The starting design was a 93-residue helical minibinder modelled against bacterial small ribosomal subunit protein bS16.

Target sequence: MSVKIKLRREGGKKKPSYKVVVIDSRKPRDGRFIEQLGYYQPISDPYIFKVDKEASLKWIEKGAQLSETVKNLFKKEGISKK

Starting design: GVDEIKQGVLNVLKEFLNDIRNGKVKFELIPTIRRLLKQVQDKGLPPIYEEAPLILLFIFEDFKDRIPPSKEIIIQDTEILIKLVKKQIKKDQ

The predicted pose of the binder on its target:
Amino acid sequence: MSVKIKLRREGGKKKPSYKVVVIDSRKPRDGRFIEQLGYYQPISDPYIFKVDKEASLKWIEKGAQLSETVKNLFKKEGISKK
Amino acid sequence: GVDEIKQGVLNVLKEFLNDIRNGKVKFELIPTIRRLLKQVQDKGLPPIYEEAPLILLFIFEDFKDRIPPSKEIIIQDTEILIKLVKKQIKKDQ
């Protein structure tokens, strides 16, 4: 299983806004993803980071890889594979 | 110091914006961005100083995955980040 959790820029937004998504890293990217786990809206005041922690941990247990940036955000939220 | 870290964040954003406008994607910036992110996190600086380098890393991840946003979106997002970092630097003074 070559599955990755990463951020995807939301189309149509005038400022940075991201979905937290699960993707198959071996398939060509065409905008499709396996599952949306949450959202990241960094420059809101307050900023918004909301993610389904249970679903995220289940994917991590299955061996999903975290992008560097998701790893950083998950660490801040206490979501880790240990 | 802290002022140098804040200016470093602004400078890397400006360099990235200039590169993108000239049709260049310089992955060599990534180590600098990572260092700044760690410095910002270690000092506990206002959120925009952390969010800006994180967003640059997201964009580089998208380039590595060959699914970057359009050039227009990247420029727009980077310009917003520069504006907000400048505003925060001025506010911190």

Binder helix 3 ran through the middle of the site, with its Leu54, Ile55 and Phe58 against a target surface that included Leu7, Tyr18, Pro42 and Asn72. The binder's Asp62 and Asp65 paired with target lysines, while Asp77 on helix 4 formed a salt bridge with target Arg9. All structures and outcomes here reflect a computational view of the interface, not laboratory measurements. Each variant was compared with the template, meaning the best design up to that point.

The edit p.Glu61Asp, in helix 3, was predicted to be neutral. Glutamate had hydrogen bonded to target Ser67, Thr69 and the Glu68 backbone, whereas the shorter aspartate only grazed target Lys6 and Ser67. Those bonds may have been worth little, or been offset by repulsion from target Glu68.

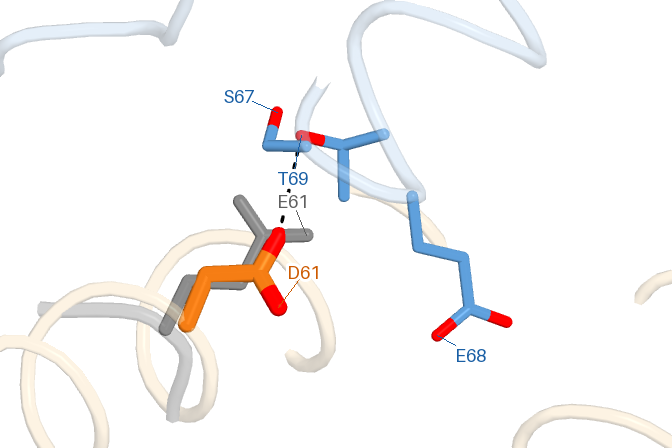
The p.Glu61Asp site, with the old side chain in gray, the new one in orange, and target Ser67, Glu68 and Thr69 in blue. Throughout, dashed lines are the polar contacts of just the one model drawn; the text counts only contacts that most of the models share.

On the same helix, p.Ile55Arg was expected to give a far weaker binder. Isoleucine had rested on target Pro16, Tyr18 and Pro42, and the arginine variant could not be placed reliably. A long, charged side chain probably suited this nonpolar patch poorly.

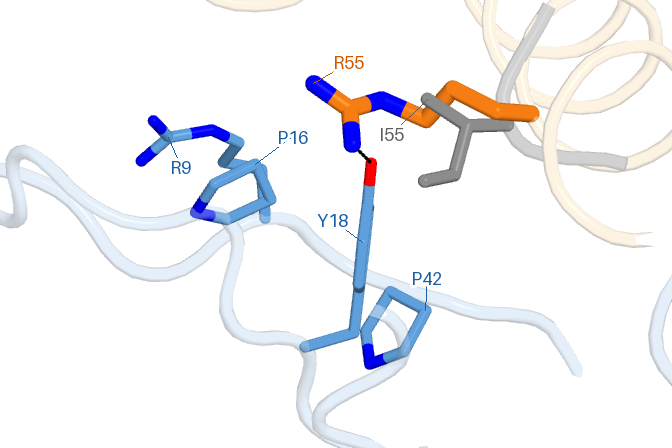
The p.Ile55Arg edit beside target Arg9, Pro16, Tyr18 and Pro42.

The p.Glu61His variant was inferior by the score. In place of glutamate's hydrogen bonds around target Thr69, there was no dependable binding arrangement to inspect. Aspartate had given up those bonds harmlessly, so the ring itself may have been hard to accommodate.

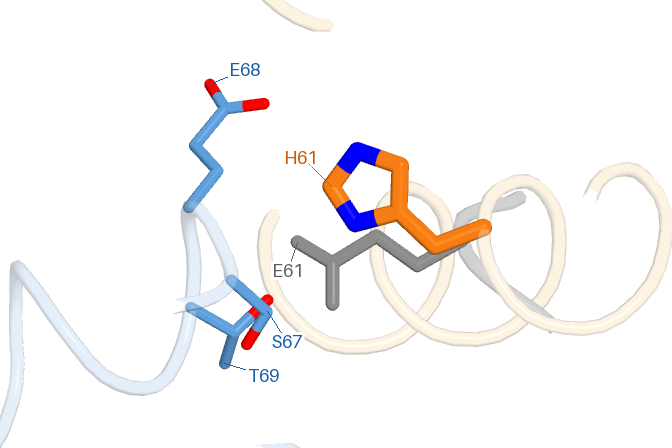
Target Ser67, Glu68 and Thr69 around p.Glu61His.

Earlier in helix 3, p.Glu51Phe was predicted to be strongly beneficial, and this variant became the template. Glutamate had touched only target Pro42, while phenylalanine also reached Tyr40, Tyr47 and Lys76. Binder Pro47 and Leu54 gained contacts too, although Ile55, Phe58 and Glu61 lost some. The gain could have come from added packing, from taking a charge off a largely nonpolar surface, or both.

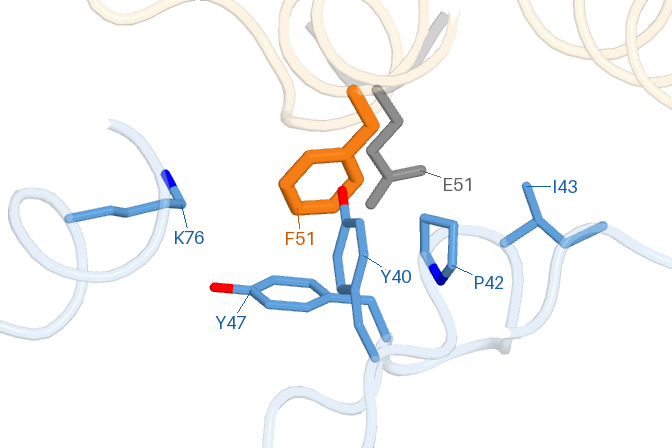
The p.Glu51Phe edit among target Tyr40, Pro42, Ile43, Tyr47 and Lys76.

With Phe51 in place, p.Phe58Asn was computed to be favorable and was carried forward as well. The smaller side chain left target Arg9 and Tyr18, but the residue kept its packing against target Leu7 and Thr69 and its backbone hydrogen bond to Thr69. No new contact explained the improvement, though the ring may have been crowded there.

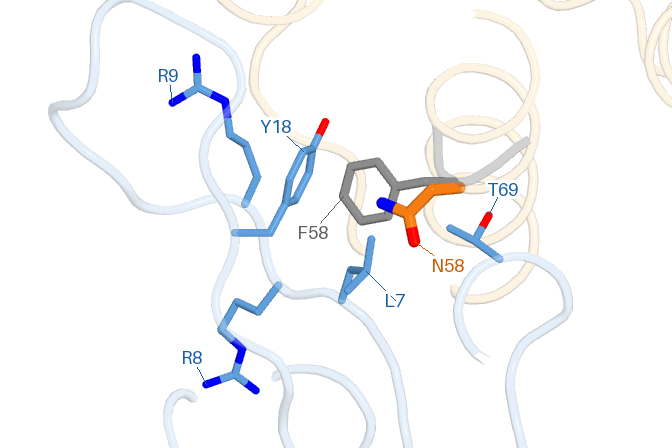
A view of p.Phe58Asn with target Leu7, Arg9, Tyr18 and Thr69.

In helix 4, p.Ile73Asp was predicted to be neutral, so the template stayed as it was, with Phe51 and Asn58. Aspartate lay against target Arg9 as isoleucine had, and added a salt bridge. That arginine already had binder Asp77 as a partner, which may have limited the value of another.

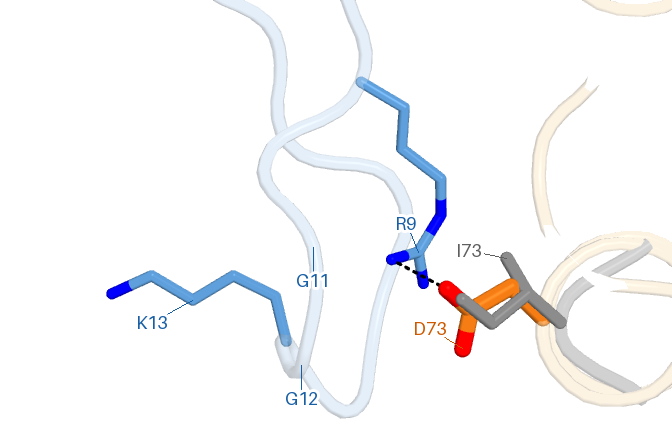
The p.Ile73Asp edit near target Arg9, Gly11, Gly12 and Lys13.

The loop edit p.Pro68Asp came out level by the score. Proline had made no lasting target contact, and aspartate only brushed target Arg29. Binder Arg66 gained a backbone hydrogen bond to that arginine, while binder Pro69 and Ile80 lost packing, perhaps an even trade.

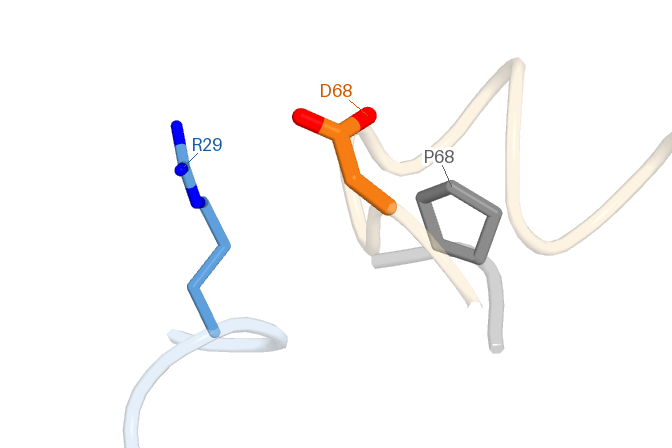
Target Arg29 and the p.Pro68Asp edit.

The helix 4 edit p.Asp77Ala was predicted to be severely deleterious. Aspartate had paired with target Arg9 and leaned on Pro16, but alanine hardly reached either. The binder shifted, and its Phe51, Glu61 and Pro69 lost contacts, suggesting that the salt bridge helped position the wider interface.

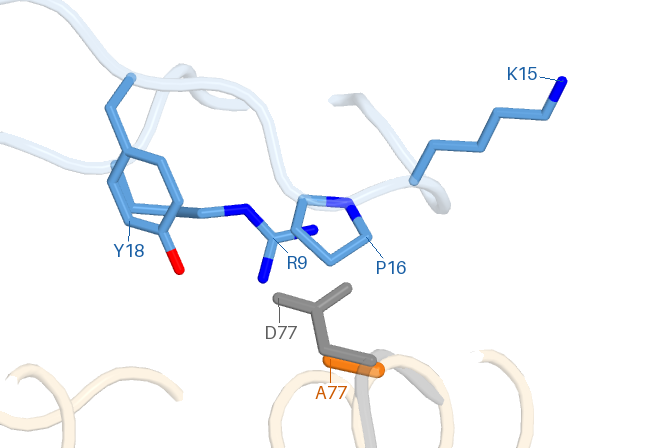
The p.Asp77Ala edit facing target Arg9, Lys15, Pro16 and Tyr18.

With p.Phe51Thr, the design was expected to bind about as well as the template, which kept Phe51. Threonine retained target Pro42 but gave up Tyr40, Tyr47 and Lys76. Since the ring's extra packing was dispensable here, the earlier gain probably owed much to removing glutamate.

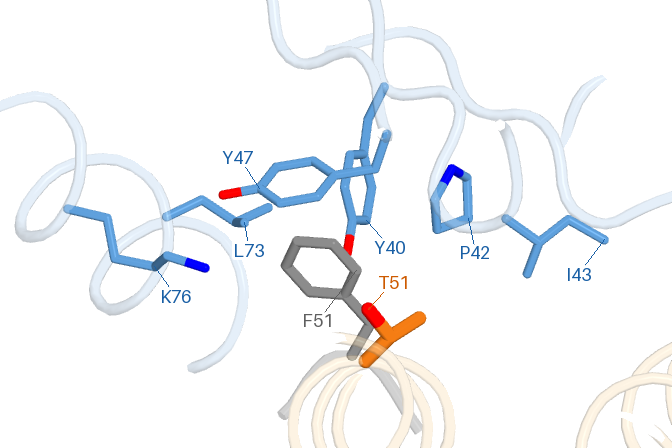
Target Tyr40, Pro42, Tyr47 and Lys76 around p.Phe51Thr.

In helix 3, p.Leu57His was computed to be unfavorable. Both side chains lay against target Glu68, so the local contact did not explain the result. Binder Glu61 gained a hydrogen bond, but Pro47 and Phe51 lost packing, so the cost may have arisen further along the helix.

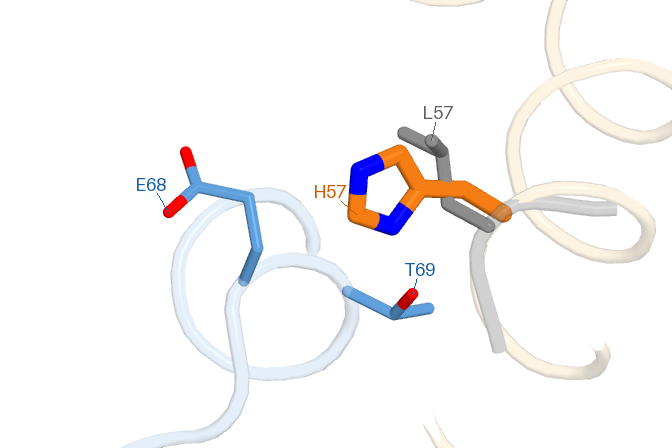
The p.Leu57His edit next to target Glu68 and Thr69.

The p.Asp77Leu variant was expected to be a much weaker binder. Leucine preserved the contact with target Pro16 but could not pair with Arg9, and binder Pro69 and Ile80 lost packing. Taken with alanine, this pointed to the carboxylate as what mattered, since nonpolar bulk did not replace it.

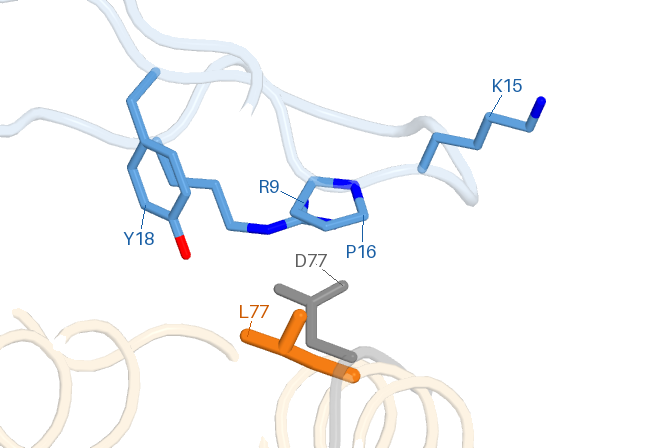
A view of p.Asp77Leu with target Arg9, Lys15, Pro16 and Tyr18.

For p.Glu61Leu, the predicted effect was neutral. In this template, glutamate formed a salt bridge with target Lys4 and touched Ser67, whereas leucine settled against target Glu68 and Thr69. Packing apparently could stand in for the polar interaction, so the position did not seem to need a charge.

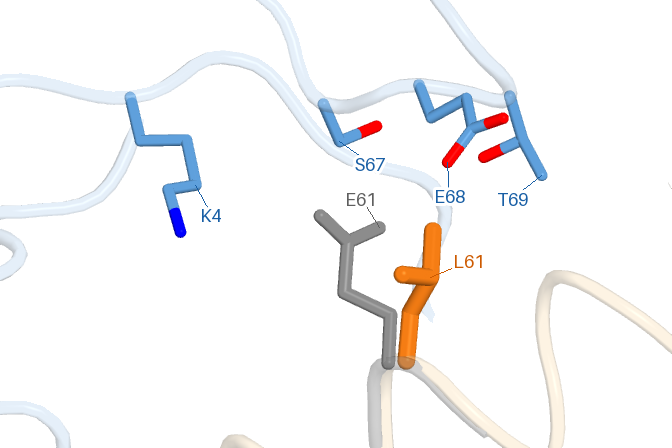
The p.Glu61Leu edit with target Lys4, Ser67, Glu68 and Thr69.

The p.Phe51Ile variant was neither superior nor inferior by the score. Isoleucine held on to target Pro42 and Tyr47 without reaching Tyr40 or Lys76. Like threonine, it suggested that a smaller uncharged side chain was enough.

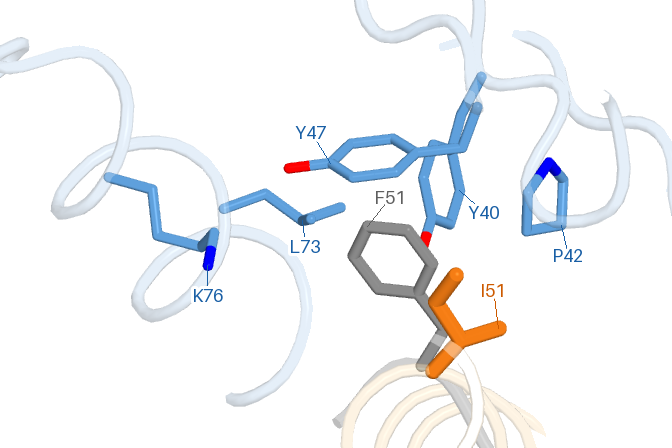
Target Tyr40, Pro42, Tyr47, Leu73 and Lys76 surrounding p.Phe51Ile.

At the same position, p.Phe51Tyr was predicted to be deleterious. Of phenylalanine's target partners, tyrosine kept only Pro42. Binder Pro47, Leu54 and Ile67 also lost contacts, although Glu61 and Gln76 gained some. Lacking a charge was evidently not sufficient, and the added hydroxyl may have kept the ring from seating.

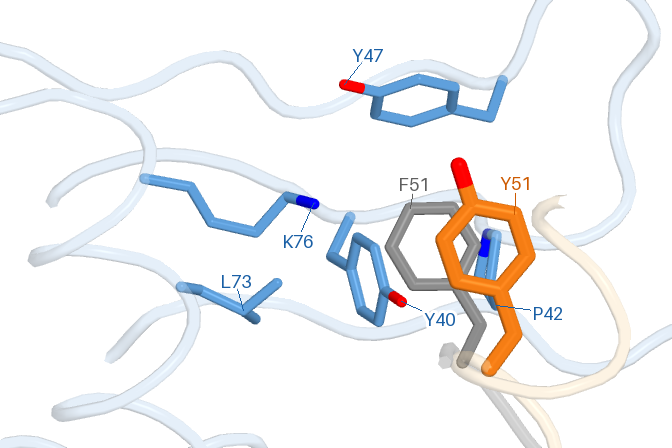
The p.Phe51Tyr edit among target Tyr40, Pro42, Tyr47, Leu73 and Lys76.

Back in the loop, p.Pro68Gln was computed to make no real difference. Neither proline nor glutamine engaged the target consistently, as would be expected for a position outside the main interface.

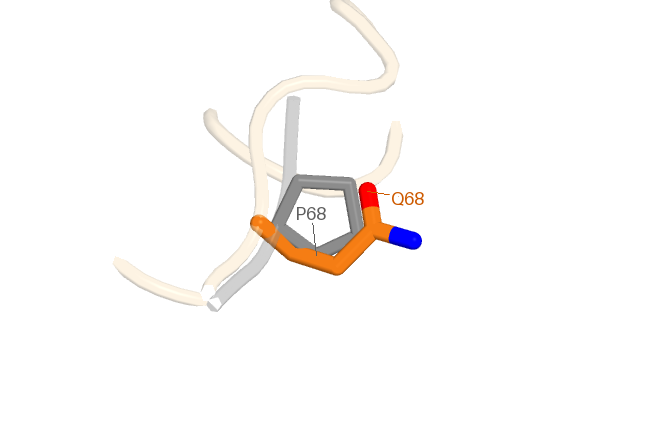
The p.Pro68Gln edit, with no target residue near enough to show.

In helix 3, p.Glu50Tyr was expected to leave binding about unchanged. Glutamate's salt bridge with target Lys76 gave way to packing against that lysine and a hydrogen bond to the target Asn72 backbone. Binder Ile55 and Glu61 gained contacts while Gln41, Pro47 and Phe51 lost some, and the changes seemingly cancelled.

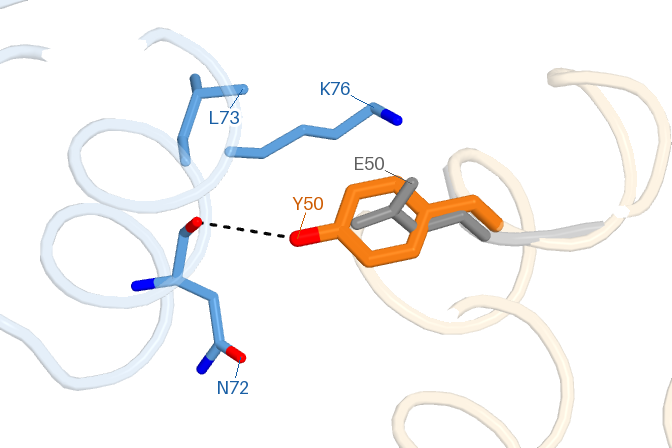
The p.Glu50Tyr edit beside target Asn72, Leu73 and Lys76.

The best design overall carried p.Glu51Phe and p.Phe58Asn. It was far superior to the start by the score, and its interface was predicted with confidence.

Final design: GVDEIKQGVLNVLKEFLNDIRNGKVKFELIPTIRRLLKQVQDKGLPPIYEFAPLILLNIFEDFKDRIPPSKEIIIQDTEILIKLVKKQIKKDQ

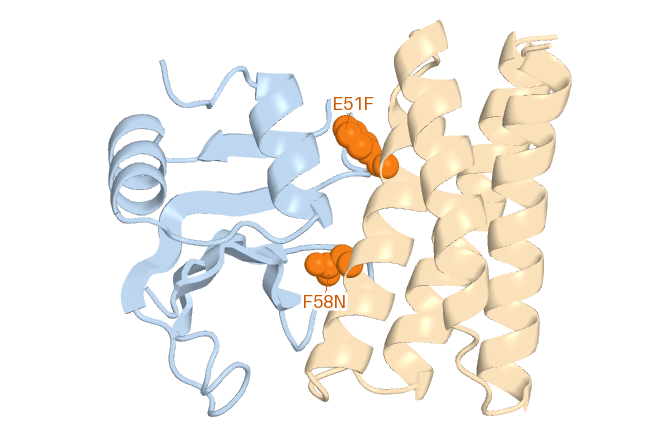
The whole final complex, with the target in pale blue, the binder in pale orange, and the side chains from p.Glu51Phe and p.Phe58Asn as orange spheres.

Taken together, the predictions favored a binder with Asp77 paired to target Arg9 and a nonpolar Ile55 against target Tyr18 and Pro42. At binder position 51 they favored phenylalanine, isoleucine or threonine over glutamate or tyrosine. They also preferred the small, polar asparagine to phenylalanine at 58, and leucine to histidine at 57. Binder Asp62 and Asp65 complemented target Lys4 and Lys6, although no variant tested their contribution.

Binder positions 50, 68 and 73 tolerated the edits tried, and 61 accepted aspartate or leucine but not histidine. The changes the predictions penalized most were placing arginine at binder position 55 and replacing the acid at 77 with a nonpolar side chain.